A tryptophan flanked by phenylalanines marks the binding site on this target, a non-canonical purine NTP phosphatase/PRRC1 domain-containing protein from candidate-phyla bacteria. The binder is a 64-residue minibinder that approaches it with two helices. Every structure and binding outcome here comes from computation rather than experiment.

Target sequence: MIYYVTGSQHKFEGAKSHLADHGIKIRQKVMPIIEIQSDSTTEIAVDKAKNAFAVLKQPLFVNDSGWAIPALNGFPGAFMAFVNKWFTAEDFIALMKGKKNREVVLKQVVVYIDRKTIKVFEQSIVGKILTKASRVSGRPSEMISSFSDGKTSETELRTKGVRAFEAEAELWHKLANWLKKNRRS

Starting binder: KTDVQKALETLIKRFTKNKKKVLKALEDIEDSGDNDGDIIRKLKNIAFNFAMVIKMFRKALKAE

Co-folded model of the target and the binder:
């Protein structure tokens, strides 16, 4: 049995759905984990995995992400979740006014850990910062970014029935393939 | 000043004000003798995040 240590039901359901495509079953484990203070998404994720394993002592994985605008020198990076609580969508639009490079990079990190092994999986996906906020409400970053066609916001995409974390399917594929080769399910 | 410079200055002021509120809340908890370690840890993390994001704003403002 492999646990996904997350307090986010949304993250768990997305991972469960994608990993089920590969015949891998997971259970959610909610537990308090002290996160180190770092601007490195990978460092944060590795430390989370080690701390969770010290308590749970069962095979598990954790996830962390970074969301960075190159034209803003990588802002907000690992602080995206925090910035989403304190920004409006219009704050992002104002910072991006007149910027020619409108790329945004979503970095996803999954760290698997068991008694013998720590394994890190990373994926970066490039999207676009929109010039206008979506009319579909949601997290500010999702109202002004598109990782699909560069025009449809992430909040609008959800109203069209797109499976959660579909843009990150390759990350779950990497984890699933490694698990099949390196563990009995 | 450009629109971006004005936006950054506004964000710095807004985030600095909120950081001060968090630091005041920490001071009040310590003065009251409330020893809820979880709340203290969460507030310290919030204060750290404010400081880091303000630093990013100031760096961006210098580059404008």
């Amino acid at each position: 049995m492999i646990y996904y240590v997350t307090g986010s039901q949304h993250k768990f359901e997305g991972a469960k759905s994608h990993l089920a495509d590969h015949g891998i079953k997971i259970r959610q484990k909610v537990m308090p984990i002290i996160e180190i203070q770092s601007d490195s998404t990978t460092e944060i994720a590795v430390d989370k995995a080690k701390n969770a394993f010290a308590v749970l002592k069962q095979p598990l994985f954790v996830n962390d992400s970074g969301w960075a605008i190159p034209a803003l020198n990588g802002f907000p990076g690992a602080f995206m979740a925090f910035v989403n609580k304190w920004f409006t969508a219009e704050d992002f639009i104002a910072l991006m006014k007149g910027k020619k490079n409108r790329e945004v990079v979503l970095k996803q990190v999954v760290v698997y850990i068991d008694r013998k092994t720590i394994k890190v999986f990373e994926q970066s996906i490039v999207g676009k910062i929109l010039t206008k906020a979506s009319r579909v409400s949601g997290r500010p970053s999702e109202m002004i970014s598109s990782f699909s066609d560069g025009k449809t916001s992430e909040t609008e995409l959800r109203t069209k029935g797109v499976r959660a974390f579909e843009a990150e399917a390759e990350l779950w594929h990497k984890l699933a393939n490694w698990l099949k080769k390196n563990r009995r399910s | 000043k450009t629109d971006v410079q004005k936006a950054l200055e506004t964000l710095i002021k807004r985030f600095t004000k909120n950081k001060k509120k968090v630091l005041k809340a920490l001071e009040d908890i310590e003065d009251s003798g409330d020893n809820d370690g979880d709340i203290i840890r969460k507030l310290k993390n919030i204060a750290f995040n404010f400081a880091m994001v303000i630093k990013m704003f100031r760096k961006a403002l210098k580059a404008e």

Each variant edits the binder and is compared with the parent, the best design so far. Edits carry forward only when a variant becomes the new parent.

## Variant 1

After R14N, is the binder predicted to bind the target more or less avidly? Less avidly, it seems. Arg14, in the binder's first helix, forms a salt bridge with target Asp91 and a hydrogen bond to the backbone of target Trp86. The variant has no reliable pose, plausibly because short, neutral asparagine lacks the reach and charge for that job.

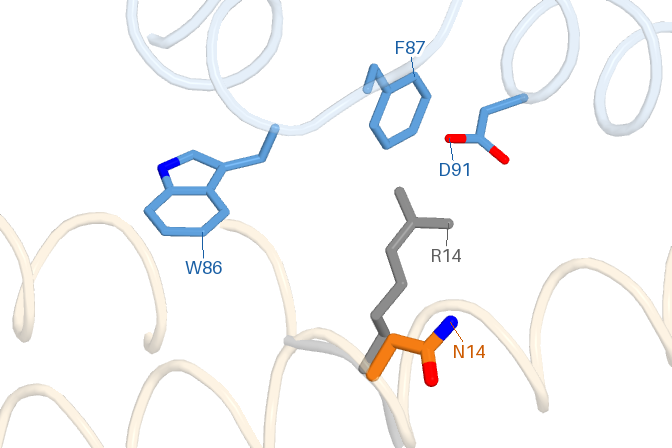
R14N beside target Trp86, Phe87 and Asp91, with the old side chain gray, the new one orange and target residues blue. Throughout, dashed lines are the polar contacts of just the one model drawn; the text follows the consensus of the predictions, so the two can differ.

## Variant 2

If D3P went into the binder, would the modelled complex be more or less stable? About equally stable. Asp3, near the start of the first helix, forms a salt bridge with target Lys97, which proline only grazes. Binder Ala7 meanwhile gains contact with target Ala94. The salt bridge appears dispensable.

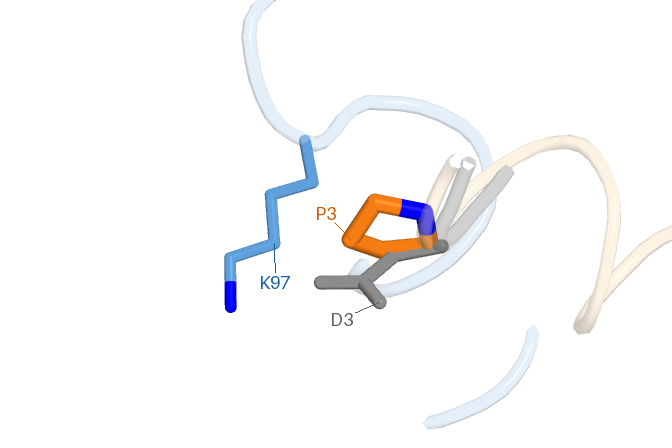
D3P beside target Lys97.

## Variant 3

How would you describe the predicted impact of F15M on binding? Strongly negative, most likely. Phe15, in the first helix, rests against target Trp86 and Phe87. With methionine, no convincing complex forms. Both side chains are hydrophobic, so this aromatic patch probably prefers the flat, rigid ring.

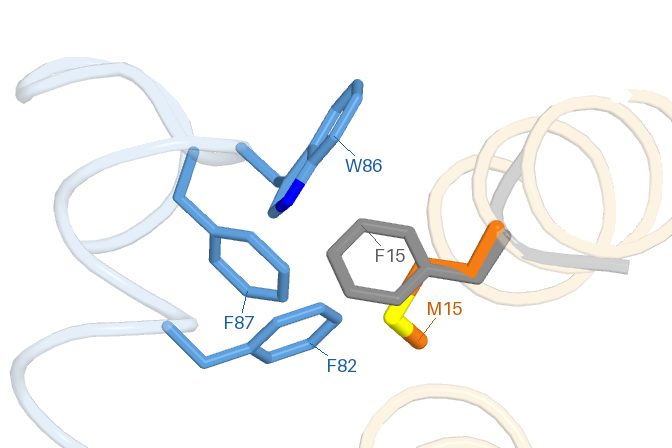
F15M beside target Phe82, Trp86 and Phe87.

## Variant 4

After L11R+F15M+F57E, is binding expected to be more or less avid? Far less avid, it seems, with no dependable pose. In the parent, Leu11 lies against target Phe87, Asp91 and Leu95, while Phe57, in the second helix, meets target Phe75 and Phe87. Charges may suit these oily surfaces poorly, but F15M alone could account for the loss.

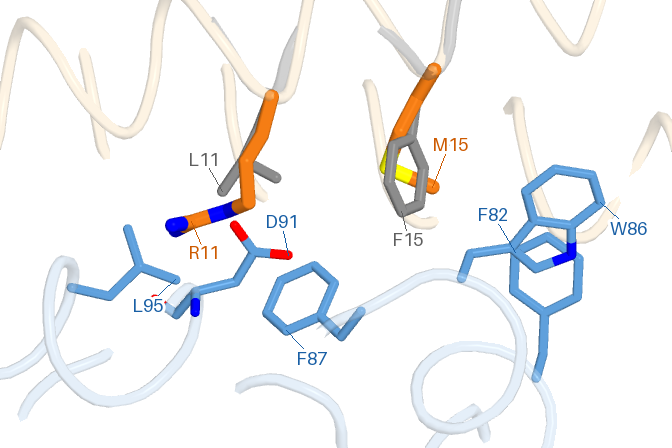
L11R and F15M, overlaid on the parent's pose, near target Trp86, Phe87, Asp91 and Leu95.

## Variant 5

With F57L, would the modelled complex be more or less stable? Much more stable. Leucine keeps the contact with target Phe75 but gives up Phe87. Binder Val53 now also reaches Phe75, and binder Val4 replaces Asp3 in packing against target Lys97. A smaller hydrophobic side chain may let the helices settle better. This variant becomes the parent.

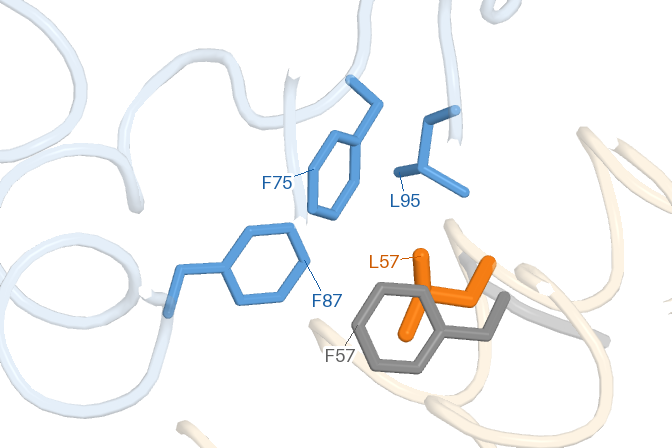
F57L beside target Phe75, Phe87 and Leu95.

## Variant 6

What is the predicted impact of A7R on binding? Strongly negative, most likely. Ala7, in the first helix, sits against target Ala94. Arginine keeps that contact, reaches target Leu95 and forms a salt bridge with target Asp91. These gains do not explain the result, though arginine might crowd binder Arg14, which already pairs with Asp91.

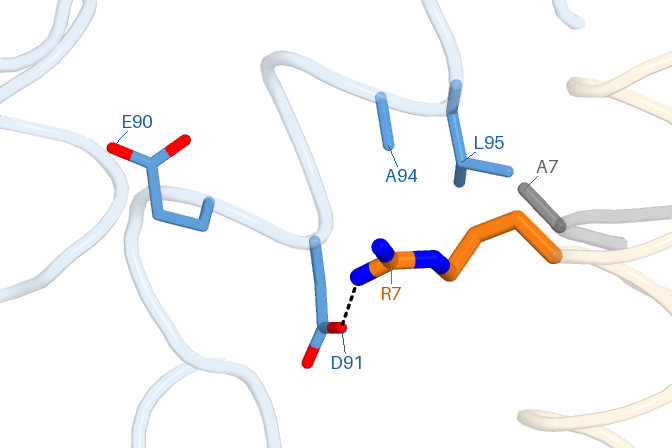
A7R beside target Glu90, Asp91, Ala94 and Leu95.

## Variant 7

After L57R, is the binder predicted to bind more or less avidly? Far less avidly, it seems. Leu57 nestles against target Phe75, whereas the arginine variant finds no settled position on the target. Burying a charge among hydrophobic side chains is the likely cost.

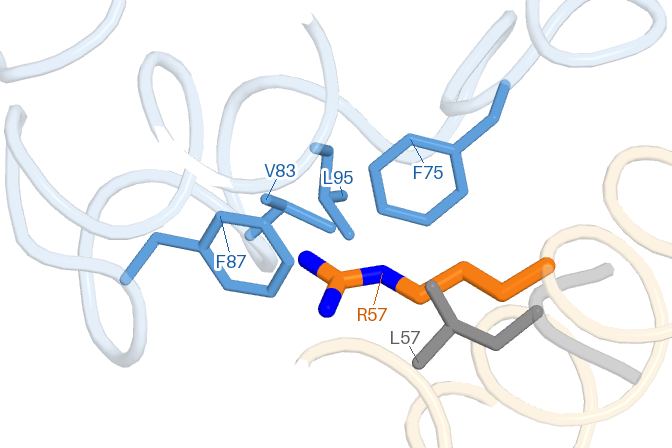
L57R, overlaid on the parent's pose, near target Phe75, Val83, Phe87 and Leu95.

## Variant 8

If E64D went in, would the modelled complex be more or less stable? Less stable. Glu64, at the binder's C-terminus, forms a salt bridge with target Lys99, and so does aspartate. The contacts leave the loss unexplained, although the shorter side chain may make the pairing more awkward.

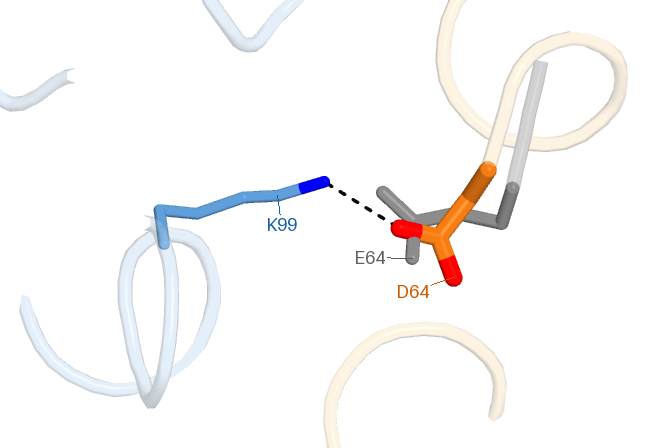
E64D beside target Lys99.

## Variant 9

How would you describe the expected impact of L8Q+L57T+A60L? Strongly negative, most likely, and the pose becomes uncertain. In the parent, Leu8 meets target Leu95, Leu57 meets target Phe75, and Ala60, late in the second helix, just brushes target Leu72. Making both leucines polar probably weakens hydrophobic packing, but no edit can be singled out.

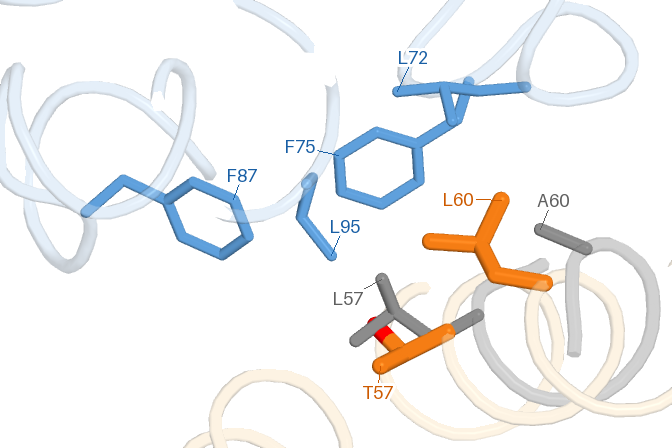
L57T and A60L near target Leu72, Phe75, Phe87 and Leu95.

## Variant 10

After R14Y+N18I+N49Y, is predicted binding more or less avid? Far less avid, it seems, with no credible pose. The parent's Asn18 lies against target Trp86, and its Asn49, in the second helix, against target Phe82. Tyrosine cannot reproduce Arg14's salt bridge with target Asp91, which fits the R14N result, though the other edits may contribute.

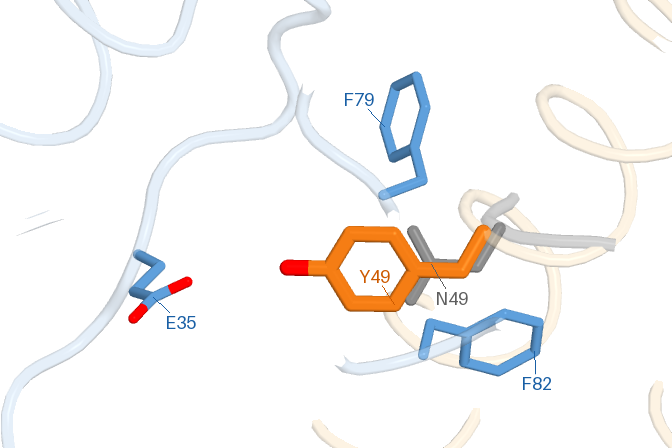
N49Y beside target Glu35, Phe79 and Phe82.

## Variant 11

With F48W, would the modelled complex be more or less stable? More stable. Phe48, in the second helix, lies against target Gln37 and Phe79. Tryptophan keeps both and extends to target Ser38, so its larger ring probably covers more of this loop surface. This variant becomes the parent.

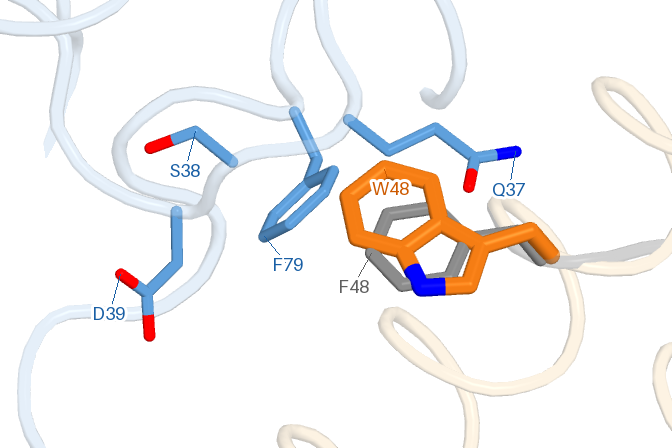
F48W beside target Gln37, Ser38, Asp39 and Phe79.

## Variant 12

What is the predicted impact of M56Q on binding? Strongly negative, most likely. Met56, in the second helix, fits against target Phe75, Pro76 and Phe79. Glutamine keeps these contacts and adds a hydrogen bond to the Pro76 backbone, but binder Ile46 loses target Phe82 and binder Val53 loses Phe75. In this parent, the new bond apparently cannot pay for looser hydrophobic packing.

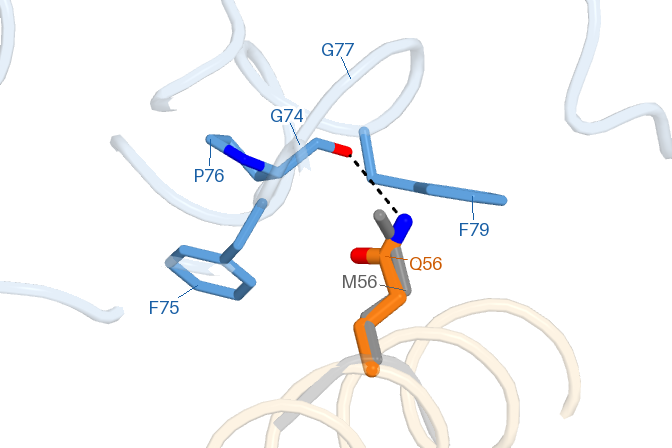
M56Q beside target Phe75, Pro76, Gly77 and Phe79.

## Variant 13

After N18K+W48Y+L57I, is the binder expected to bind more or less avidly? Far less avidly, it seems, and it cannot be placed reliably. The edits put a charge beside target Trp86, shrink the ring at target Gln37, Ser38 and Phe79, and change the branching against target Phe75. Any of these could be responsible.

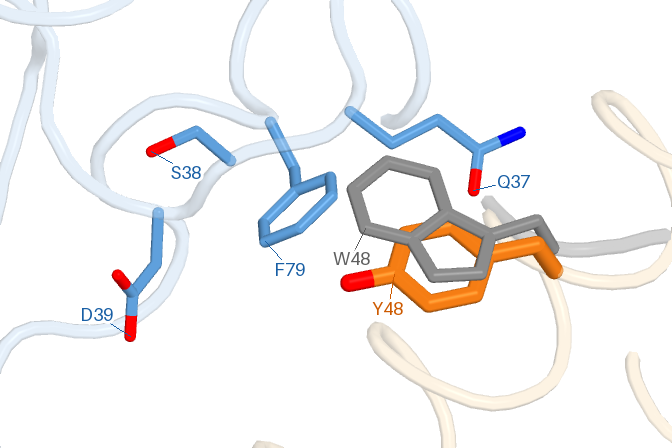
W48Y beside target Gln37, Ser38, Asp39 and Phe79.

## Variant 14

If K59Y went in, would the modelled complex be more or less stable? Less stable. Lys59, late in the second helix, hardly reaches target Asn73. Tyrosine leans against that residue and gains a backbone hydrogen bond with it. The added contact offers no explanation for the decline.

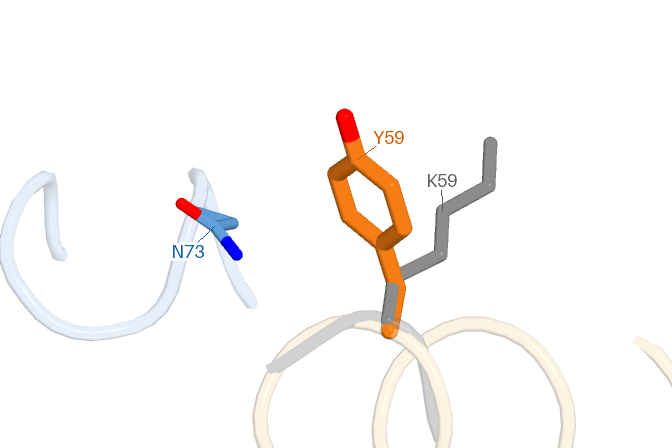
K59Y beside target Asn73.

## Variant 15

How would you describe the predicted impact of A7R, now that the parent carries Trp48? Strongly negative, most likely. Where alanine simply meets target Ala94, arginine again adds target Leu95 and a salt bridge with target Asp91. The repeat suggests that this position prefers a small side chain, for reasons the contacts do not show.

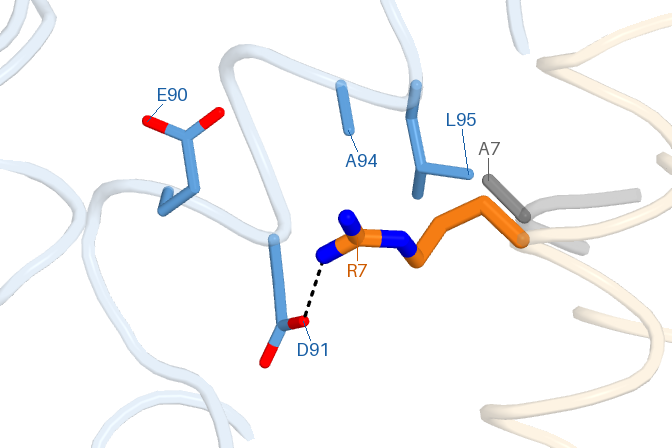
A7R beside target Glu90, Asp91, Ala94 and Leu95.

## Variant 16

After D38M+I46M+A60L, is predicted binding more or less avid? More avid, it seems. All three edits lie in the second helix. Position 38 makes no lasting target contact before or after. Ile46 rests on target Phe82, whereas methionine only skims Phe82 and Trp86. Leu60 extends alanine's contact with target Leu72 to Asn73 and Phe75, while binder Val4 loses target Leu95. Fuller packing at position 60 is a plausible cause, but no variant isolates it. This variant becomes the parent, with all three edits.

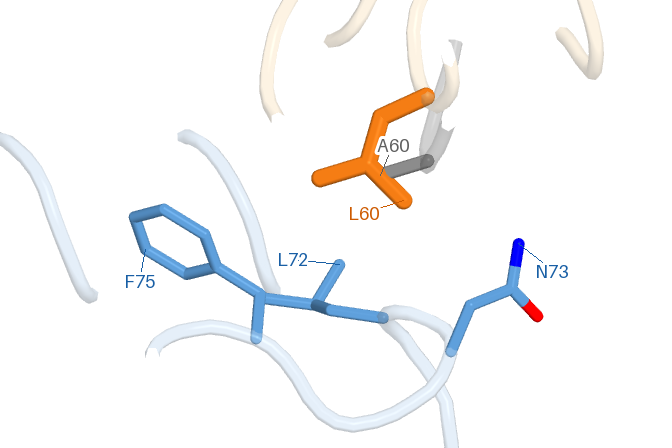
A60L beside target Leu72, Asn73 and Phe75.

## Variant 17

With N49K, would the modelled complex be more or less stable? About equally stable. Lysine keeps asparagine's contact with target Phe82, adds Phe79 and forms a salt bridge with target Glu35. Binder Asn45 gains hydrogen bonds to target Gln37 and the Glu35 backbone, and binder Met46 settles onto Phe82. The cost of shedding water from the polar groups may cancel these gains.

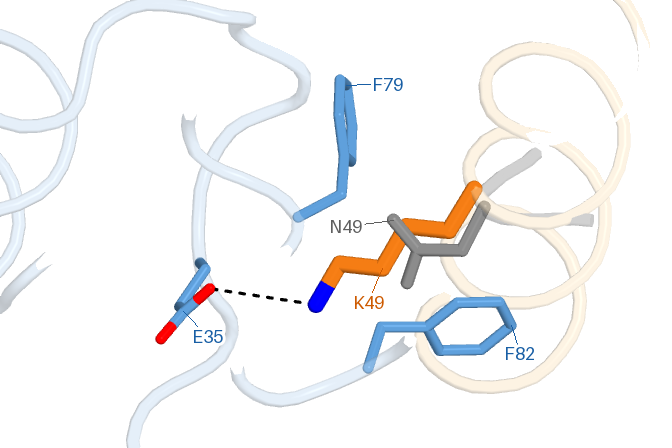
N49K beside target Glu35, Phe79 and Phe82.

## Variant 18

What is the predicted impact of M56Q in the parent carrying Met38, Met46 and Leu60? Negligible, most likely. Glutamine keeps methionine's contacts with target Phe75 and Pro76 but loses Phe79. Binder Ala7 also loses target Ala94, and binder Leu60 loses target Asn73. The edit's cost evidently depends on its surroundings, and Leu60 may now help cover Phe75.

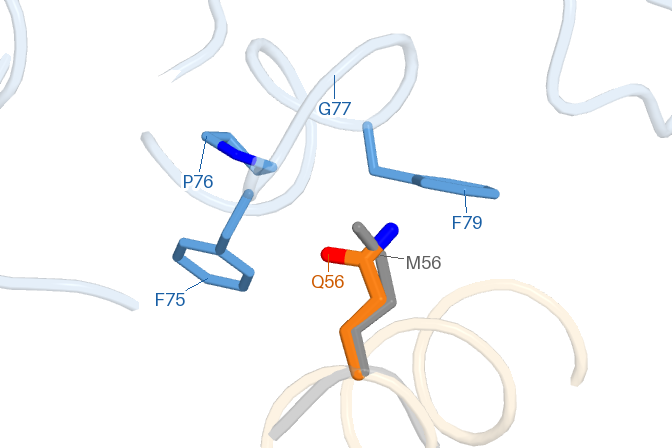
M56Q beside target Phe75, Pro76, Gly77 and Phe79.

## What the target wants

The best design overall is variant 16, which carries D38M+I46M+F48W+F57L+A60L and is predicted to bind far better than the starting binder.

Final binder: KTDVQKALETLIKRFTKNKKKVLKALEDIEDSGDNDGMIIRKLKNMAWNFAMVIKMLRKLLKAE

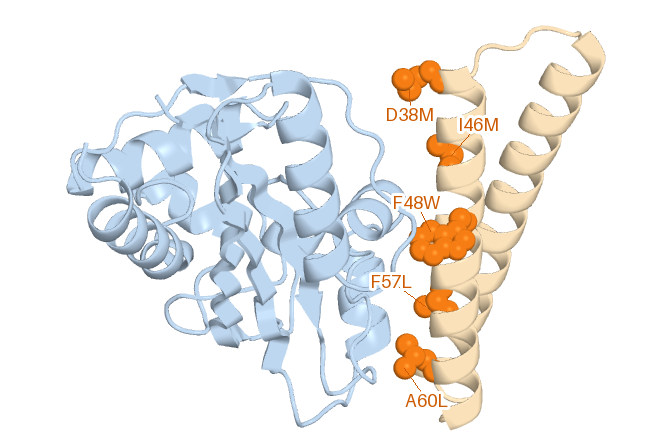
The final complex, with the target pale blue, the binder pale orange and side chains that differ from the start as orange spheres.

The predictions favor a largely hydrophobic face. On the binder's first helix, they favor aromatic Phe15 against target Trp86 and Phe87, and long, positive Arg14 reaching target Asp91 and the Trp86 backbone. Small Ala7 faces target Ala94. Leu8 and Leu11 cover target Leu95, though neither is tested alone.

On the second helix, they favor a broad tryptophan at 48 against target Gln37, Ser38 and Phe79, and leucine rather than phenylalanine at 57 against target Phe75. Binder Phe50, Met52 and Val53 complete the packing around target Phe79 and Phe82. Methionine is the safer choice at 56, and Leu60 belongs to a favorable combination. At the C-terminus, glutamate is preferred to aspartate opposite target Lys99, while binder positions 3 and 49 tolerate the edits tried.

The predictions disfavor arginine at 7 or 57, asparagine at 14, methionine at 15 and tyrosine at 59. They also caution against judging an edit by its new salt bridges or hydrogen bonds, which here repeatedly bring no computed gain in binding.